The target was a copper-binding protein from Sphingomonadaceae.

Target sequence: MKATFSMRAAFMLLVTPIAASALAQGSRPAASAVKSGSGSGTITAVDAKGGTVTIKHGPIPTIGWPAMTMTFRASPPTLLKGLRSGQRVAFTAKAKGMTAEVTAISPH

Starting minibinder sequence: SKREEIRSLIEDLARLIYEAENDPDRRRALIRRILRAYDRLERLVPSGFPEFEKYVRFIRRMIEYVIAMQ

Computed backbone of the complex, before any changes:
Amino acid sequence: MKATFSMRAAFMLLVTPIAASALAQGSRPAASAVKSGSGSGTITAVDAKGGTVTIKHGPIPTIGWPAMTMTFRASPPTLLKGLRSGQRVAFTAKAKGMTAEVTAISPH
Amino acid sequence: SKREEIRSLIEDLARLIYEAENDPDRRRALIRRILRAYDRLERLVPSGFPEFEKYVRFIRRMIEYVIAMQ
Repeated sequence: MKATFSMRAAFMLLVTPIAASALAQGSRPAASAVKSGSGSGTITAVDAKGGTVTIKHGPIPTIGWPAMTMTFRASPPTLLKGLRSGQRVAFTAKAKGMTAEVTAISPH
Repeated sequence: SKREEIRSLIEDLARLIYEAENDPDRRRALIRRILRAYDRLERLVPSGFPEFEKYVRFIRRMIEYVIAMQ
């Protein structure tokens, strides 16, 4: 272990000792659960070929996300048909960790 | 401003965590970047920005999650 005290000890403690048993167990962190939520925002990019949409959205409380810009995979990809950058949208997302997909999306 | 810097760090951390979650080859290197950015965020938020505390806790949980994937 190369833990020199020149590193901020709080950061090492945050990763290693505070969450050591939870991190070592890894099998059931709350962040690994699939969560669903509804959000709204503005499309900043559509990759119809790749099946993704990037949305600058408000908070999504049910999945714990702050307001931010995120890229979502569309499930199915045909949800993206006719969508374009600049559109305001409402959407339903499913997320595990920071990986998310939209399962419904519509313009306002 | 300090508030805008905190917001930007939270957004950057969310993107880096997404990348670490979805790119096994870069995961270890991305986690090092995440930990540096989180250290900076943790130093800024205790300075009286309680509105960001729930997002800092969320980011911390996501960091634990991607570290467990290693």

All structures and effects on binding described here were inferred by computation, and none was measured.

The first candidate carried Ala14Lys in the binder's first helix and was predicted to boost binding greatly. Alanine had touched only target Met68, whereas lysine lay against both Met68 and Met98 and hydrogen-bonded to the backbone of target Thr69. Lysine probably suited this spot because its long hydrocarbon stem could cover the methionines while its amine reached a backbone carbonyl. The binder also shifted: its Tyr55 and Arg61 gained hydrogen bonds to the target backbone at Ala67 and Gly64, respectively, and its Phe58 lost contact with Gly64. This candidate became the parent sequence, the basis for further changes.

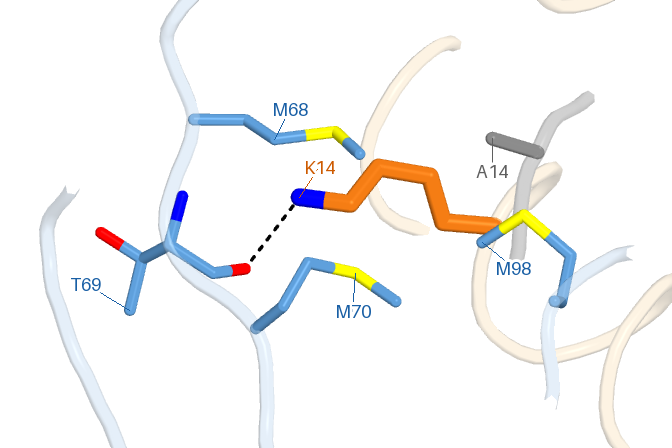
Ala14Lys near target Met68, Thr69, Met70 and Met98, with the old side chain in gray, the new one in orange and target residues in blue. In every panel, a dashed line is a polar contact in that particular model; the text follows the consensus of the predictions, so the two can differ.

Tyr55Phe and Phe58Tyr, made together in the third helix, were computed to be highly unfavorable. In the parent sequence, Tyr55 rested on target Pro66 and bonded to the Ala67 backbone, while Phe58 sat among target Trp65, Pro66, Met68 and Met98. The candidate could not be placed reliably on the target. Removing the hydroxyl at position 55 may have cost a hydrogen bond, and adding one at 58 may have put a polar group in a greasy site, but the effects could not be separated.

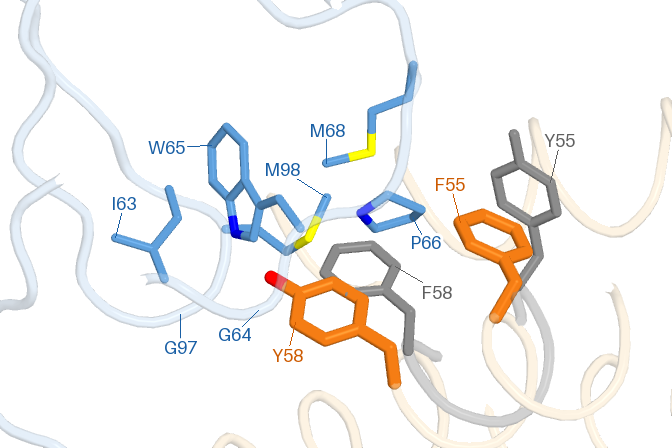
Tyr55Phe and Phe58Tyr overlaid on the parent sequence's pose, near target Trp65, Pro66, Met68 and Met98.

Arg61Leu, also in the third helix, was predicted to diminish binding. Arginine had donated a hydrogen bond to the backbone of target Gly64, and leucine made no lasting contact in its place. A leucine side chain is shorter and has no donor, so it likely had little to offer this loop. Arg61 stayed.

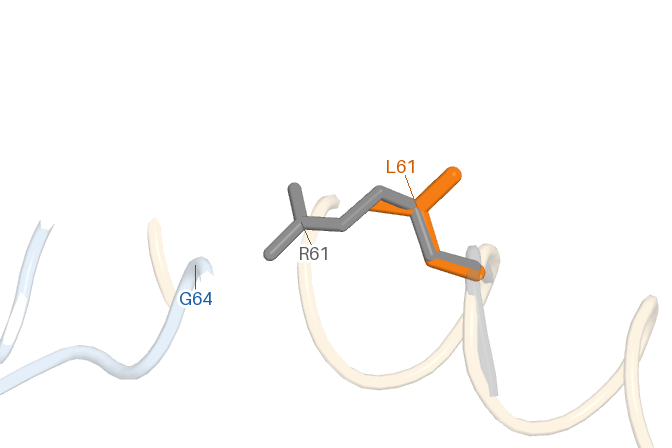
Arg61Leu beside target Gly64.

The next candidate combined Tyr55Trp with Phe58Leu and was predicted to diminish binding sharply. No dependable bound arrangement emerged to compare with the old contacts around target Pro66. Tryptophan may have been too bulky to reproduce tyrosine's backbone bond, or leucine too small to span the surface from target Trp65 to Met98. Neither change was kept.

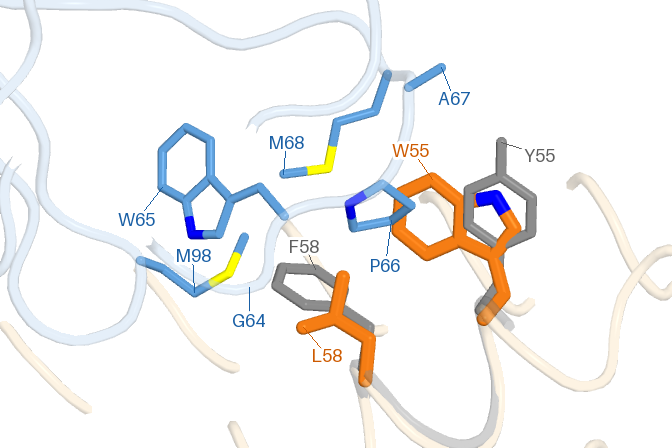
Tyr55Trp and Phe58Leu superimposed on the parent sequence's pose, with target Trp65, Pro66, Ala67, Met68 and Met98.

In the first helix, Glu21Leu was computed to be very unfavorable. Glutamate had lain against target Gly97 and formed hydrogen bonds to the backbone of Met98 and Thr99, as well as to the Thr99 side chain. With leucine, the binder's position on the target became uncertain. A carboxylate can accept bonds from backbone amides and a hydroxyl at once, and losing that anchor was the likely cause.

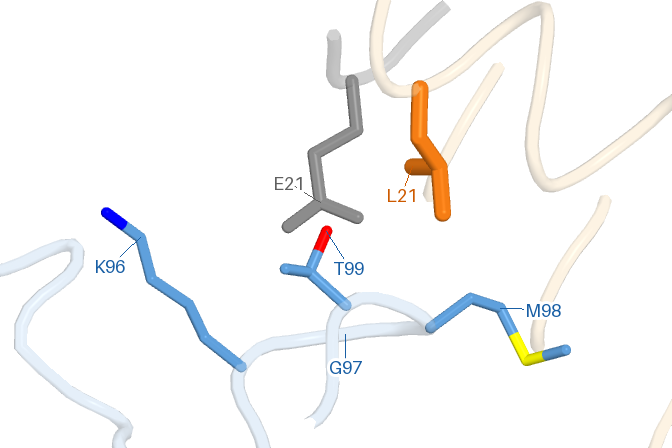
Glu21Leu alongside target Lys96, Gly97, Met98 and Thr99.

Pairing Arg60Leu with Glu64Phe in the third helix was predicted to diminish binding severely. Arg60 had leaned on target Met7, while Glu64 had no consistent partner. The candidate gave no trustworthy complex, so contacts could not explain the result. Trading these charged residues for hydrophobic ones did not help, even beside a hydrophobic stretch of the target.

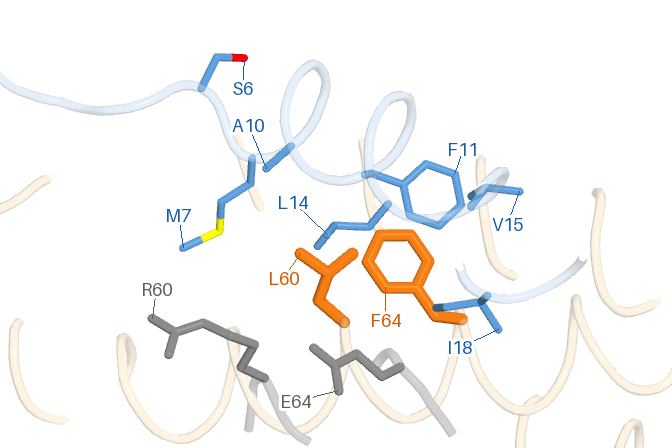
Arg60Leu and Glu64Phe with target Met7, Ala10, Phe11 and Leu14.

A candidate bearing Glu21Lys and Phe58Tyr was computed to be strongly unfavorable, and its binding mode was unresolved. Lysine put a positively charged donor where glutamate had accepted hydrogen bonds from target Met98 and Thr99. Tyrosine again added a hydroxyl to the ring that had nestled by target Trp65 and Pro66. Either could have done the damage, and the parent sequence was retained.

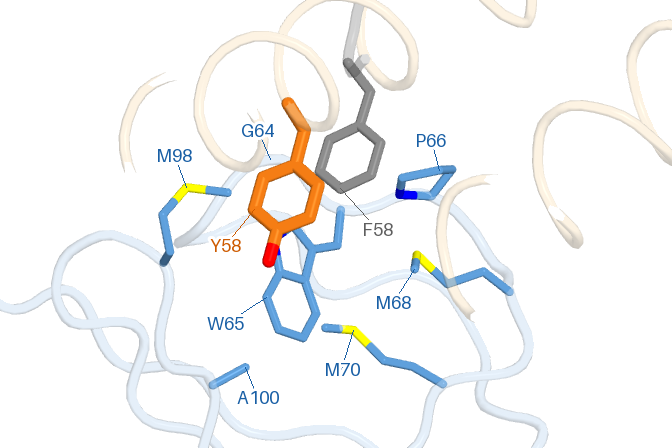
The Phe58Tyr change among target Trp65, Pro66, Met68, Met70 and Met98.

Met62Ile, in the third helix, was computed to be unfavorable. The binder's methionine had reached both Gly97 and Met98 of the target, but isoleucine touched only Gly97. Binder Glu21 picked up a contact with Met98, which evidently did not compensate. Both side chains are hydrophobic, so the difference probably lay in reach, since isoleucine is shorter and branches close to the backbone.

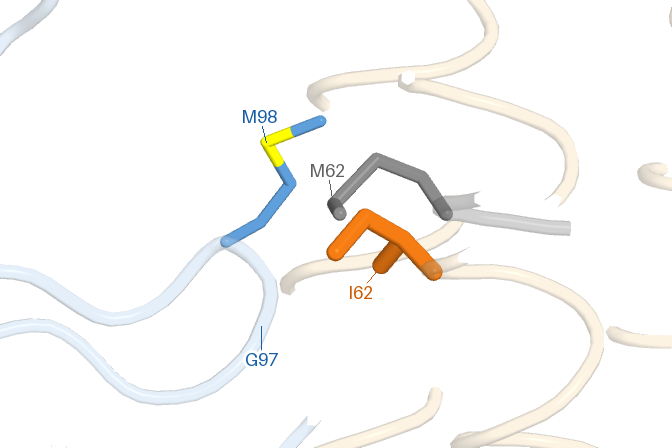
Met62Ile next to target Gly97 and Met98.

Tyr38Val in the second helix, together with Glu64Asp in the third, was predicted to diminish binding greatly. Tyr38 had contacted target Met7, Glu64 had made no stable contact, and the candidate lacked a convincing docked position. Valine may have fallen short of Met7. Valine and aspartate are also relatively poor helix formers, so the binder's own fold could have suffered.

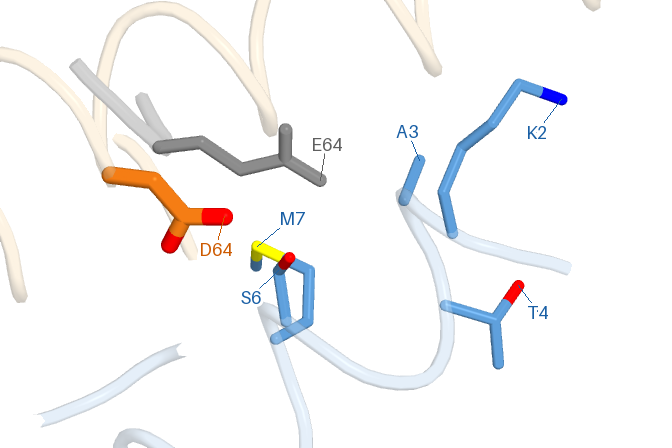
The Glu64Asp change laid over the parent sequence's pose, near target Thr4, Ser6 and Met7.

The combination of Lys14Tyr and Arg60Ala was computed to be unfavorable by a wide margin. Tyrosine still covered target Met68 and Met98, but the hydrogen bond to the Thr69 backbone disappeared. Alanine gave up arginine's contact with target Met7, and the binder moved. This suggested that covering the methionines was only part of lysine's contribution, although the change at position 60 could also have been responsible.

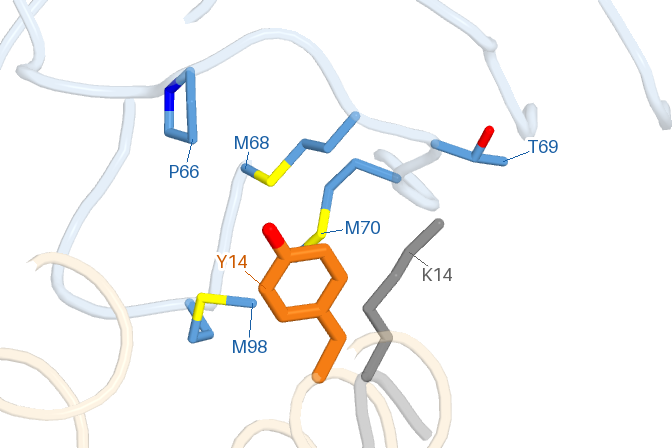
The Lys14Tyr change beside target Met68, Thr69, Met70 and Met98.

Gln70Ala, at the binder's C-terminus, was predicted to leave binding essentially unchanged. Neither glutamine nor alanine engaged the target in any sustained way, as would be expected of a chain end outside the interface. The parent sequence kept its glutamine.

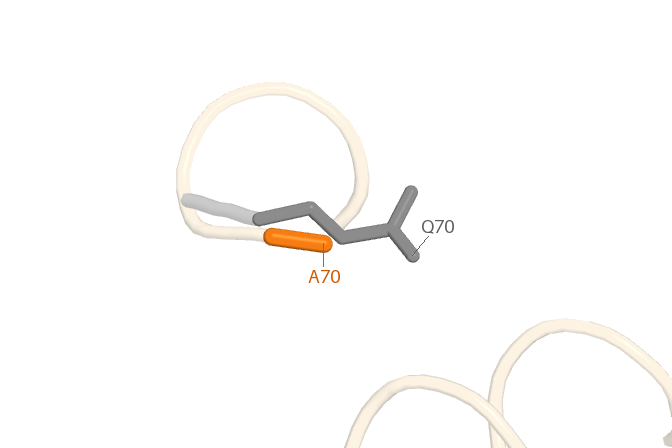
Gln70Ala with the old binder overlaid on the new pose and no target residue near enough to draw.

With Ile17Pro in the first helix, the computed effect was very unfavorable. Isoleucine had rested against target Met98, and the proline candidate had no reliable placement. Proline lacks the amide hydrogen needed within a helix, so it probably distorted the segment that presented binder Lys14 and Glu21, besides removing the isoleucine side chain.

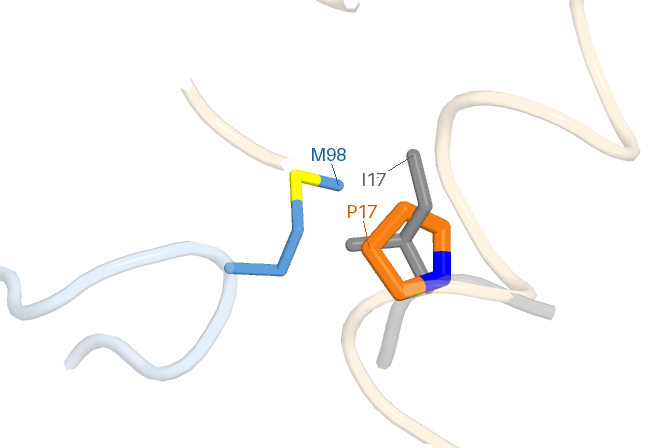
Ile17Pro superimposed on the parent sequence's pose, next to target Met98.

Tyr65Glu, toward the end of the third helix, was predicted to boost binding substantially. Tyrosine had lain across target Ser32, Lys96 and Gly97. Glutamate kept only the Ser32 contact but added a hydrogen bond to that serine, and the binder settled into a shifted position in which its Glu21 also pressed against target Met98. A small polar loop residue may have been better served by a hydrogen-bond acceptor than by a bulky ring. Glu65 joined Lys14 in the parent sequence.

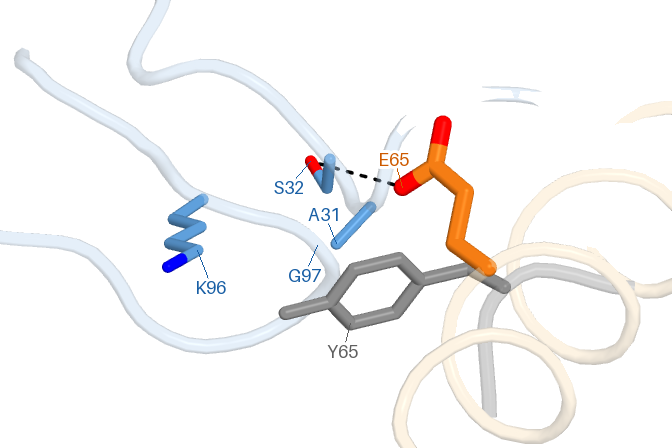
Tyr65Glu with target Ala31, Ser32, Lys96 and Gly97.

Asn22Gln, in the first helix, was computed to be about neutral. Glutamine preserved asparagine's hydrogen bond to target Thr99, which suggested that either amide could do the job. The binder shifted and its Glu65 gained a bond to the backbone of target Gly97, but this brought no clear advantage, and Asn22 remained.

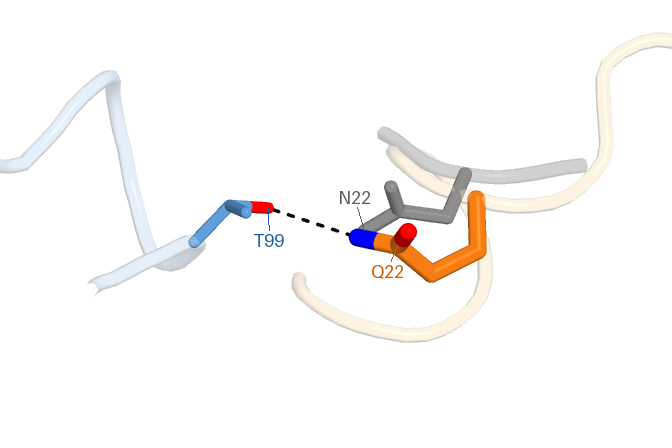
Asn22Gln beside target Thr99.

In the second helix, Leu35Ile was predicted neither to boost nor to diminish binding appreciably. Leu35 had touched target Phe11 and Val15 in the starting design, but it had no persistent contact in the current parent sequence, and neither did isoleucine. The swap between similar side chains was apparently tolerated, though it was not carried forward.

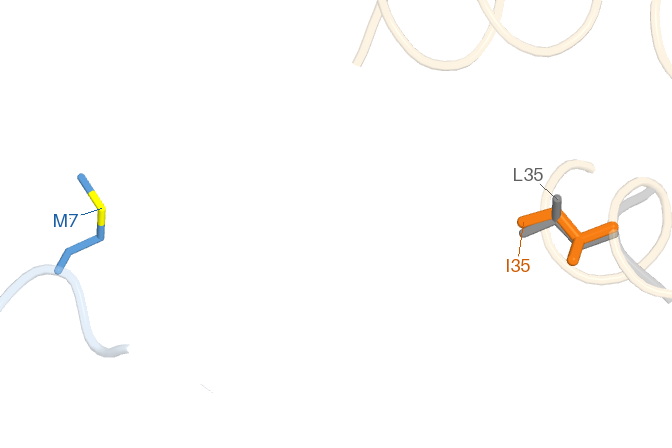
Leu35Ile near target Met7.

Tyr55Leu, made alone, was computed to be highly unfavorable. Tyrosine had sat against target Pro66 and Ala67 and bonded to the Ala67 backbone, whereas the leucine candidate yielded no well-defined complex. This tied a large loss to position 55 itself. Aromatic rings stack well on proline, and leucine offered neither a ring nor a hydroxyl, so either feature or both may have mattered.

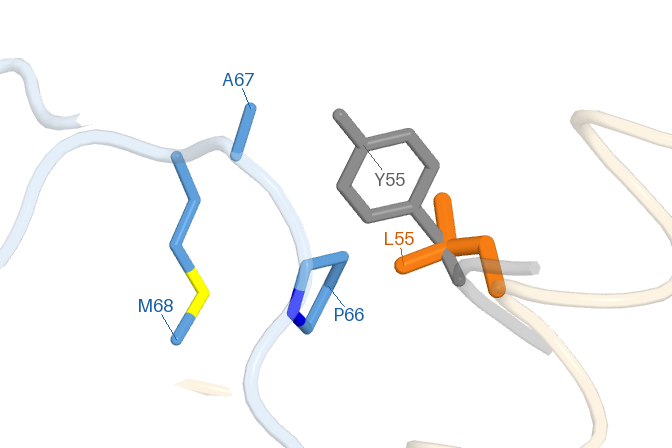
Tyr55Leu overlaid on the parent sequence's pose, with target Pro66, Ala67 and Met68.

The Ile17Met candidate was predicted to diminish binding markedly. Methionine touched target Met98 just as isoleucine had, so the local contacts did not explain the drop. Elsewhere, binder Glu65 lost its hold on target Ser32, including the hydrogen bond. One possibility was that the stiffer, more compact isoleucine helped seat the helices so that this distant contact could form. Ile17 was kept.

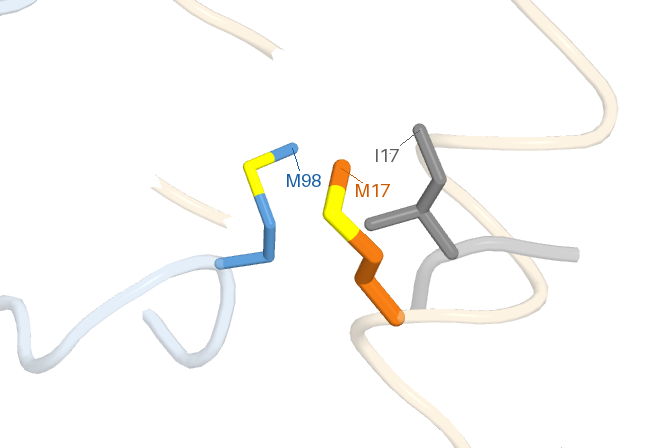
Ile17Met against target Met98.

Tyr18Phe in the first helix and Ile59Phe in the third were together computed to be favorable. Tyr18 had contacted target Met98 and Thr99, and phenylalanine retained only Thr99. At position 59, where isoleucine had no regular partner, the new ring reached Met98. Coverage of that methionine thus passed from one helix to another, perhaps with a closer fit, since aromatic rings pair well with methionine sulfur. Neither change could be credited alone, and both entered the parent sequence.

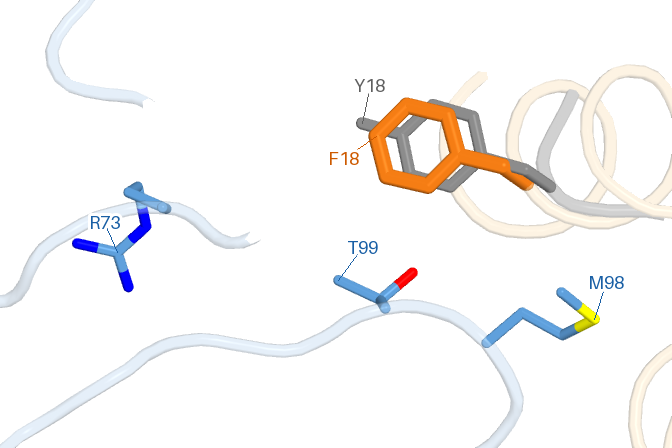
The Tyr18Phe change near target Arg73, Met98 and Thr99.

Asn22Asp combined with Tyr38Phe was predicted to diminish binding steeply. Asn22 had hydrogen-bonded to target Thr99 and Tyr38 had lain against target Met7, but the candidate could not be positioned with any certainty. Aspartate removed the amide donor and set another negative charge beside binder Glu21, while phenylalanine removed a hydroxyl. Which mattered more was unclear, and both changes were dropped.

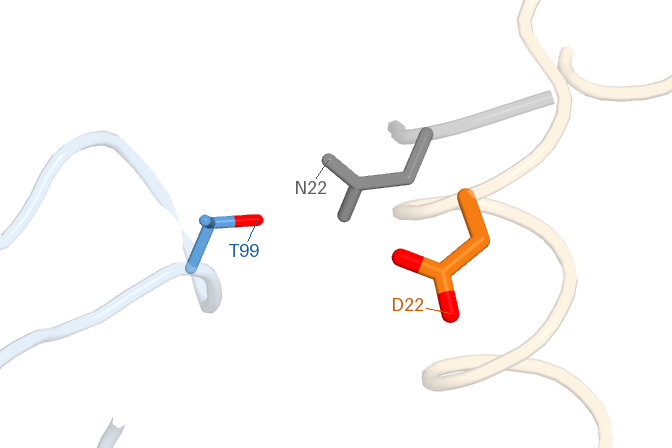
The Asn22Asp change laid over the parent sequence's pose, beside target Thr99.

The highest-ranked candidate overall carried Ala14Lys, Tyr18Phe, Ile59Phe and Tyr65Glu. Together these changes were predicted to boost binding greatly over the starting design, and the interface was modelled with confidence.

Final sequence: SKREEIRSLIEDLKRLIFEAENDPDRRRALIRRILRAYDRLERLVPSGFPEFEKYVRFFRRMIEEVIAMQ

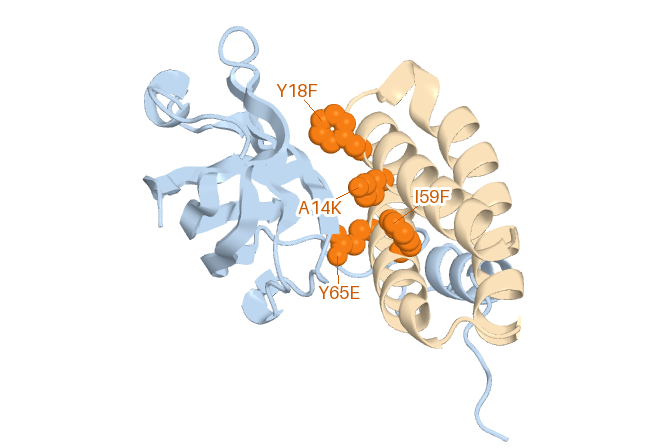
The whole final complex, with the target in pale blue, the binder in pale orange and the side chains that differ from the start as orange spheres.

Taken together, the predictions favored a binder that surrounded target Met98 with nonpolar surface and hydrogen-bonded to the nearby target backbone. On the binder's first helix, that meant a long donor, Lys14, reaching target Thr69, a compact hydrophobic Ile17 on Met98, and a carboxylate at position 21 for Met98 and Thr99. Either asparagine or glutamine at binder position 22 served target Thr99. On the third helix, they favored Tyr55 and Phe58 against the target loop around Pro66, Arg61 for the backbone of target Gly64, a flexible Met62 over target Gly97 and Met98, and Glu65 for target Ser32. Phenylalanines at binder positions 18 and 59 were favored as a pair. Binder Tyr38 and Arg60 contacted target Met7, though their individual worth was never isolated.

The predictions argued against replacing the backbone-bonding side chains at binder positions 21, 55 and 61 with leucine, placing proline or methionine at 17, or shortening Met62 to isoleucine. Even conservative-looking swaps within the interface were often computed to be unfavorable, while those at binder positions 35 and 70, which had no sustained contact when tested, made little difference.